Student: An arginine stands out among the alanines, valines and leucines of this site. The target is a tRNA(Ile)-lysidine synthase substrate-binding domain-containing protein from Cellulomonadaceae, possibly just one domain of it.

Target sequence: MVVDVRVLAGALDAVRRRALRLAAVQAGCPAGSLHRVHVLALDALVVDWHGQGPVDLPGGVAARRACGRLFLGPAGPEHDGRQER

Starting nanobody: EVQLVESGGGLVQAGESLRLSCAASGSITNVLFMGWYRQPPGKQREGVAAIDVEGFTAYAESVKGRFAISKANAKNTVYLQMNSLRPEDTAVYYCKVARVSGDYWGQGTQVTVSS

How do they meet?

Tutor: Every structure and binding effect here is computed, and none is an experimental measurement. Numbering is sequential along each chain, not by an antibody scheme. Your arginine is the target's R18, which forms salt bridges with the binder's D52 and E54 and lies against its F56, all in CDR2. CDR1 covers a nonpolar helical surface, and CDR3 reaches the target's N-terminal strand. Each candidate is compared with the best design so far, the reference, initially this nanobody.

Student: What does F33->W do in CDR1?

Tutor: It scores below the reference. F33 rests on the target's A11, V15 and A19. Tryptophan keeps the first two but loses A19, although the binder's Y37 gains a hydrogen bond to the target's G10 backbone. The larger ring probably fits less well.

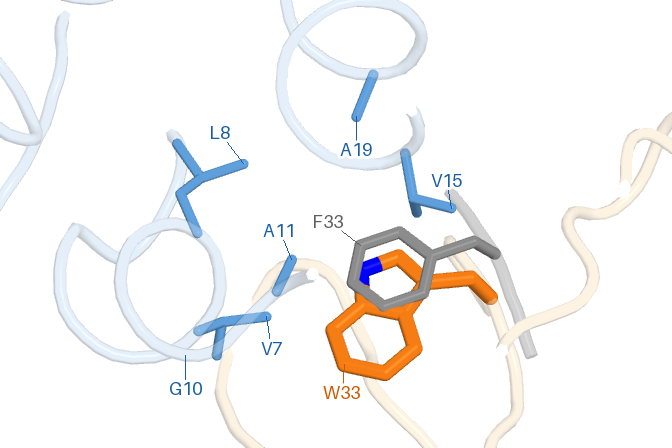
F33->W near target A11, V15 and A19, with the old side chain gray, the new one orange and target residues blue. Here and below, any dashes link polar atoms that lie close in one sampled model; some don't hold up in repeat predictions, and the text doesn't count them.

Student: And F33->Y?

Tutor: It scores level with the reference, so F33 stays. Tyrosine also loses A19, but hydrogen-bonds to the target backbone at V7 and A11. The Y37 bond appears again, while the binder's K96 loses its bond to the V7 backbone. Gains and losses seem to cancel.

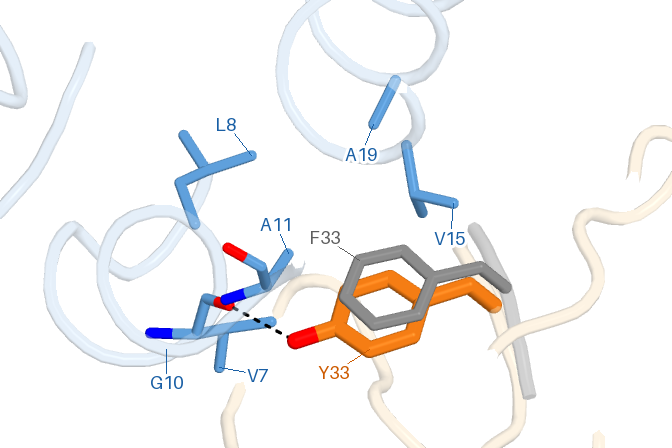
F33->Y with target V7, A11, V15 and A19.

Student: What about F33->M with S101->Q in CDR3?

Tutor: The modelled interface deteriorates sharply. No reliable binding arrangement emerges, so there are no new contacts to read. S101 only grazes the target's D4, which makes the loss of F33's ring the likelier cause, but the edits are not separated.

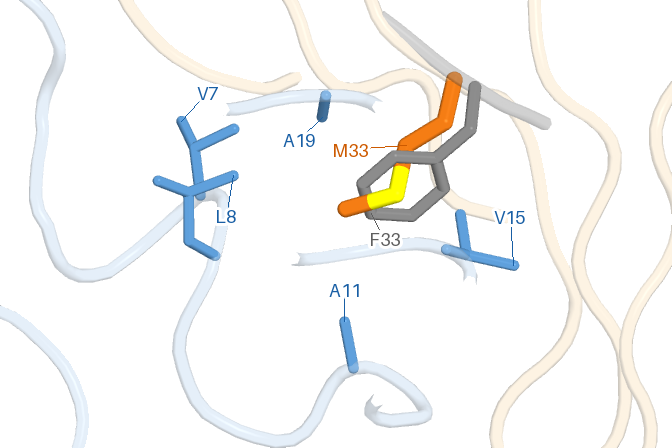
F33->M with target A11, V15 and A19.

Student: How does F33->G fare?

Tutor: This candidate is expected to be a much weaker binder, and its placement is uncertain. Glycine leaves no side chain to cover the target's A11, V15 and A19, suggesting that this packing anchors the nanobody.

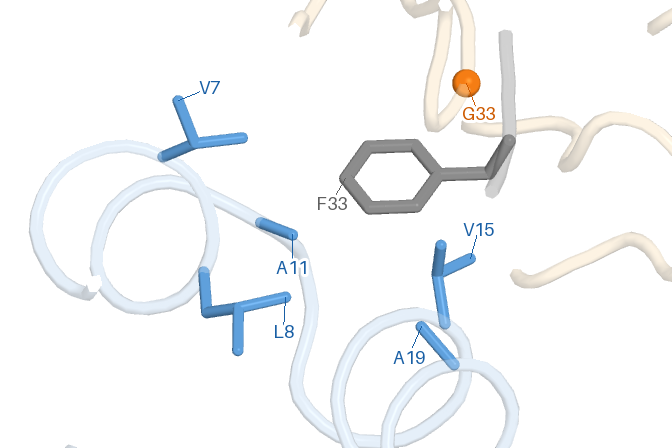
F33->G beside target A11, V15 and A19.

Student: Suppose A58->F in CDR2 comes with A98->W in CDR3.

Tutor: The pair scores far below the reference. A58 sits against the target's L12 and A98 brushes its V7, but with both enlarged the complex cannot be modelled with confidence. Either ring might crowd the interface.

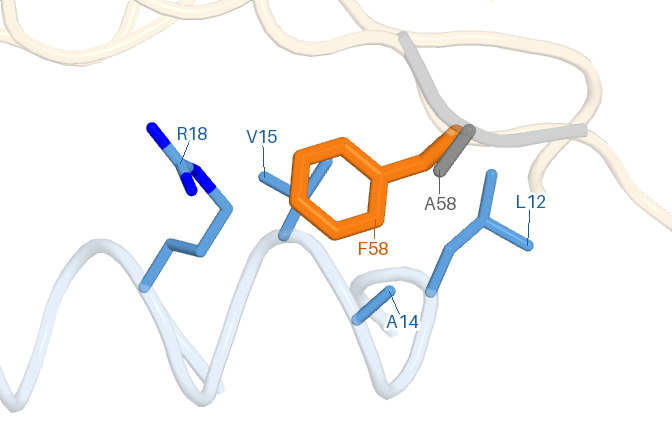
A58->F, overlaid on the earlier design's pose, with target L12, A14, V15 and R18.

Student: What happens with F33->E and K96->R?

Tutor: The modelled interface deteriorates badly, leaving no dependable pose. Glutamate brings a charge where F33 covers nonpolar target residues, and arginine may not reproduce the hydrogen bond from K96 in CDR3 to the target's V7 backbone. Either could be responsible.

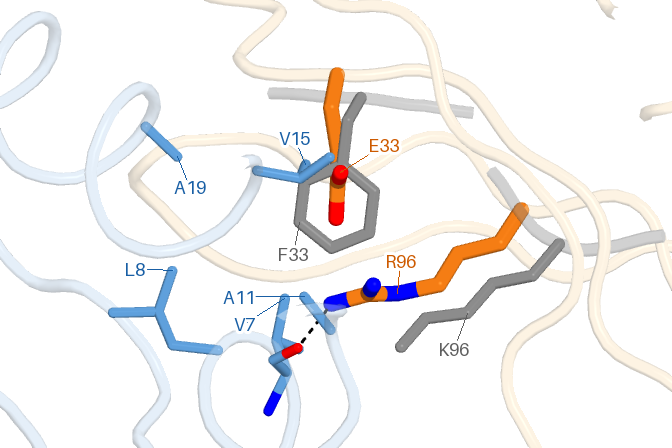
F33->E and K96->R with target V7, A11, V15 and A19.

Student: And Y59->N in CDR2?

Tutor: Predicted binding is essentially unchanged, and the edit is not kept. Both side chains only skim the target's L12, so this position seems peripheral. The binder's L32 loses contact with target A19, at no evident cost.

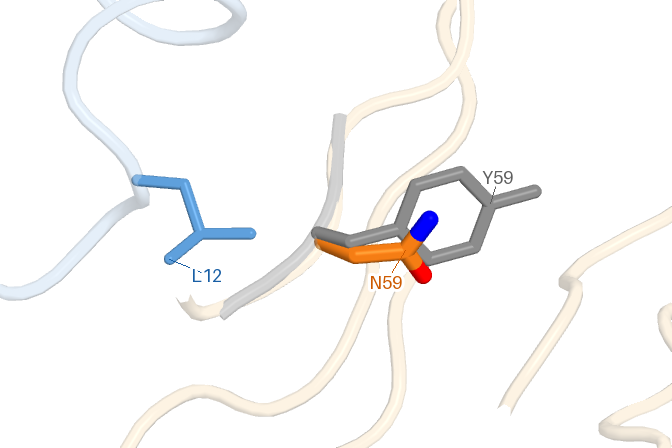
Y59->N next to target L12.

Student: What of D52->Y with Y59->T?

Tutor: That candidate falls far below the reference, with no trustworthy pose. Tyrosine removes D52's salt bridge to the target's R18 and adds bulk there. Since position 59 makes little contact and tolerates asparagine, I suspect position 52, though neither edit appears alone.

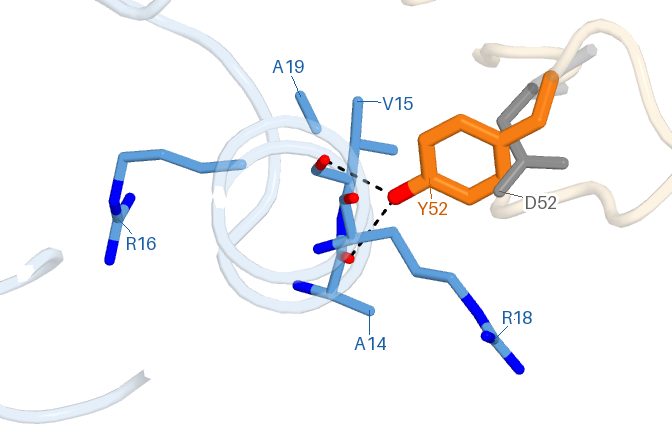
D52->Y with target V15, R18 and A19.

Student: How about D52->N?

Tutor: It scores about the same, and D52 stays. The salt bridge gives way to faint contact with the target's R18 and L22. The binder's E54 picks up L22, while F33 loses A19 and V100 loses V3. This charge appears dispensable when the size is preserved, perhaps because E54 still pairs with R18.

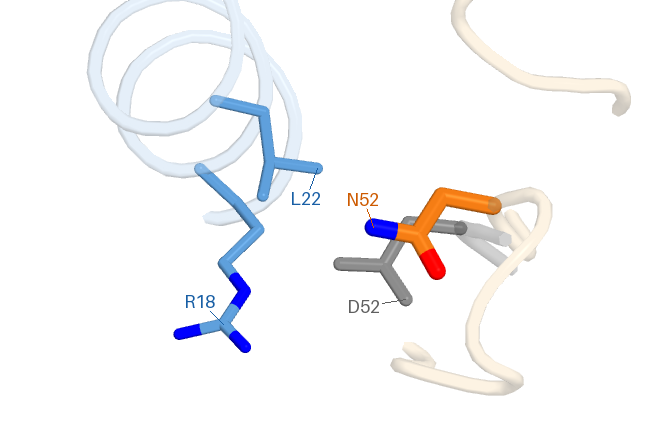
D52->N with target R18 and L22.

Student: What does A98->D do?

Tutor: Much weaker binding is expected, and the nanobody has no convincing placement. Alanine's light touch on the target's V7 hardly explains so large an effect. A carboxylate may be buried without a partner, or may disturb CDR3.

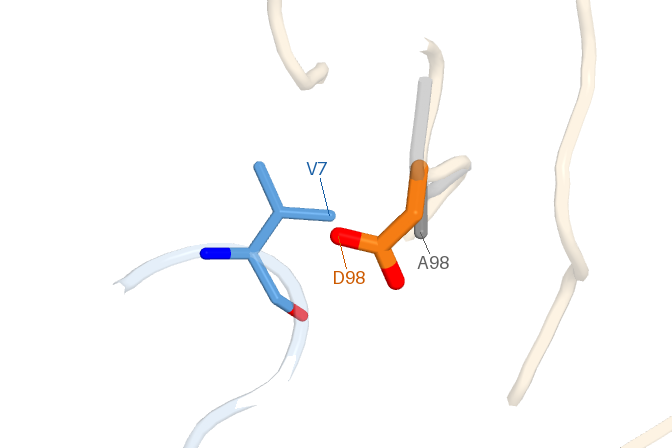
A98->D, superimposed on the earlier design's pose, beside target V7.

Student: And F56->V with A98->V?

Tutor: The modelled interface deteriorates greatly, and the pose is again unreliable. Valine lacks the broad face that F56 lays against the target's A14 and R18, while branching at position 98 may cause crowding near its V7. The blame cannot be divided.

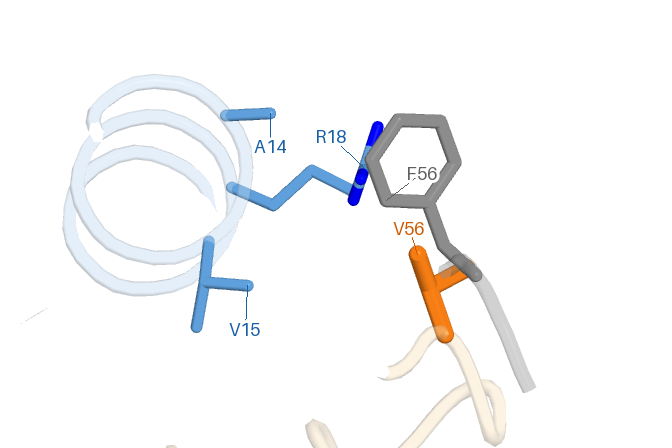
F56->V with target A14, V15 and R18.

Student: What if D52->N accompanies A58->Y?

Tutor: Together they score far below the reference, without a credible complex. Because D52->N is neutral alone, suspicion falls on the tyrosine or the combination. As with phenylalanine, a ring may not fit where A58 meets the target's L12.

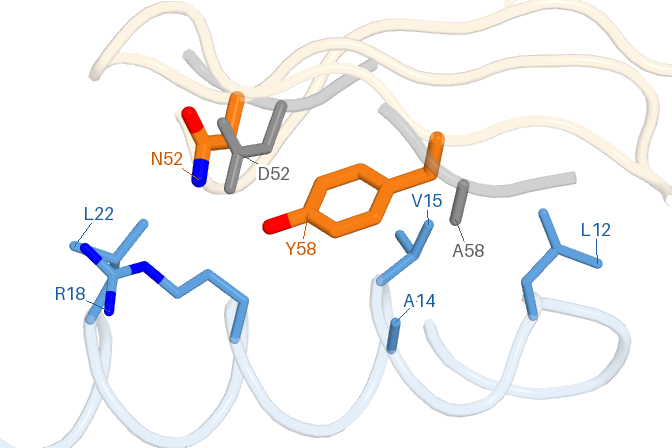
A58->Y and D52->N with target L12, A14, V15, R18 and L22.

Student: How does L32->F in CDR1 compare?

Tutor: It is expected to be a stronger binder and becomes the reference. Leucine contacts the target's A19, whereas phenylalanine reaches V3, L8, A19 and A23. The ring apparently fills a nonpolar space between the strand and helices, burying more surface.

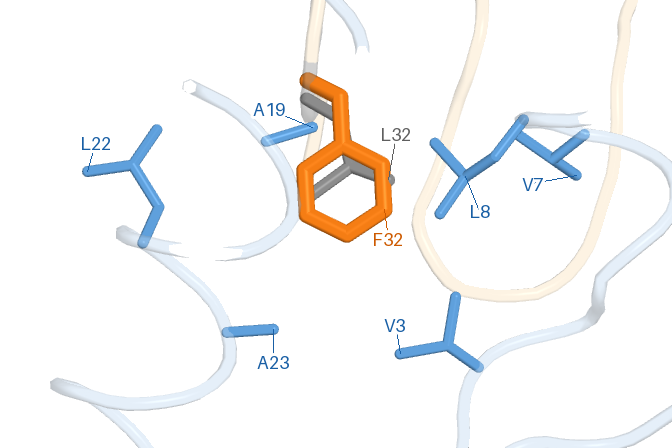
L32->F with target V3, L8, A19 and A23.

Student: What about V100->K and S101->K in CDR3?

Tutor: The modelled interface holds steady, so neither is carried forward. K100 keeps valine's contact with the target's M1 and its backbone hydrogen bond to D4, and adds a hydrogen bond to Q26. K101 merely brushes V2 and D4, and the binder's A58 loses target L12. The added bond may be too exposed to water to gain much.

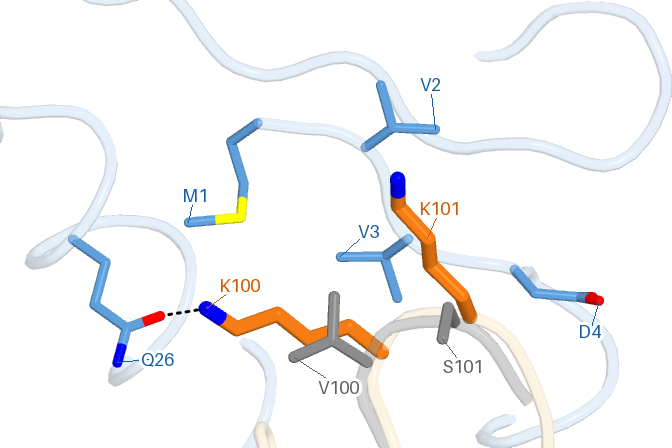
V100->K and S101->K with target M1, V2, D4 and Q26.

Student: And A58->D with G102->R in CDR3?

Tutor: This candidate scores above the reference and replaces it. Where alanine touches the target's L12, aspartate packs against L12 and A14 and hydrogen-bonds to the backbone of A14 and V15. Backbone NH groups at the start of a helix often lack partners, and a short carboxylate suits them well. R102, like the glycine, only grazes V7. The contacts point to D58, but no candidate isolates it.

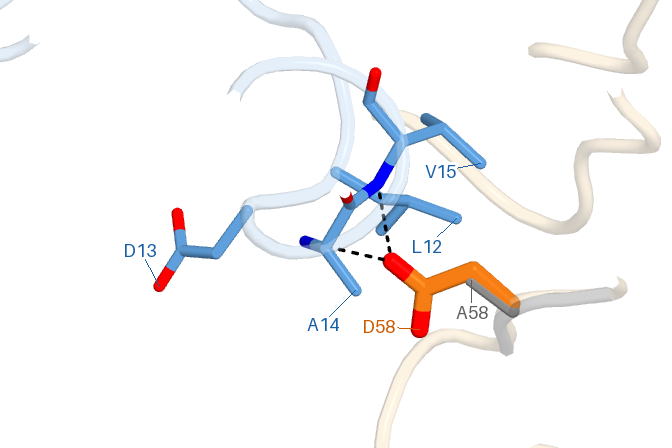
A58->D with target L12, D13, A14 and V15.

Student: What does V100->P do?

Tutor: The modelled interface improves, and the edit is kept. Proline retains the contact with the target's M1 and the backbone hydrogen bond to D4, but loses V3, so contacts do not explain the gain. Its ring may stiffen CDR3 in a suitable shape.

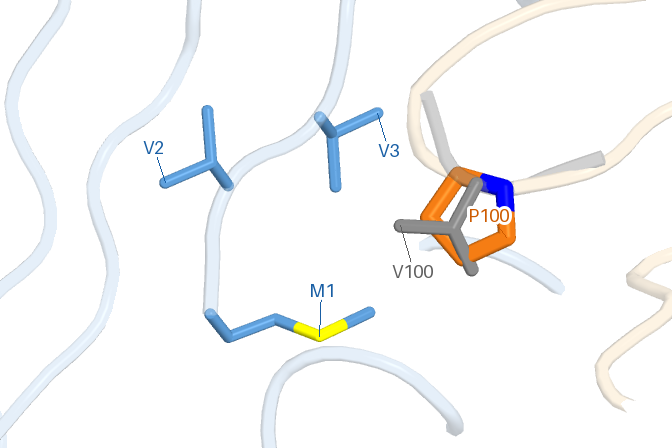
V100->P with target M1, V2 and V3.

Student: Which design is best overall?

Tutor: The one carrying L32->F, A58->D, V100->P and G102->R. It scores far above the starting nanobody, and its interface is predicted with confidence.

Final sequence: EVQLVESGGGLVQAGESLRLSCAASGSITNVFFMGWYRQPPGKQREGVAAIDVEGFTDYAESVKGRFAISKANAKNTVYLQMNSLRPEDTAVYYCKVARPSRDYWGQGTQVTVSS

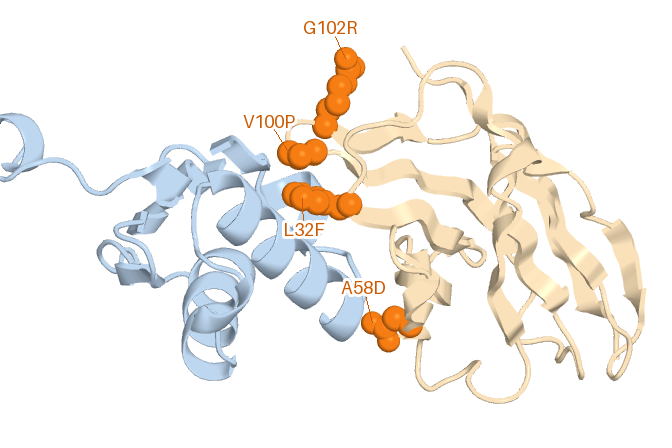
The whole final complex, with the target pale blue, the binder pale orange and side chains that differ from the start as orange spheres.

Student: So what does this target want from a binder?

Tutor: The predictions favor two aromatic rings in CDR1. In the final design, F32 covers the target's M1, V3, L8, A19, L22 and A23, while F33 covers L8, A11, V15 and A19. Tyrosine is tolerated at position 33, but tryptophan does worse and glycine far worse.

In CDR2, they favor a short acid at position 58 facing the target's A14 and V15 backbone, with the caveat that it arrives alongside R102. A50 sits on target V15, and F56, D52 and E54 surround target R18, although asparagine can stand in at 52. In CDR3, K96 bonds to the target's V7 backbone, and position 100 pairs with its D4 backbone, with proline preferred.

They argue against aspartate at binder position 98. Less certainly, since the evidence comes from paired edits, they also argue against larger nonpolar residues at 98, rings at 52 or 58, methionine or glutamate at 33, and giving up the ring at 56.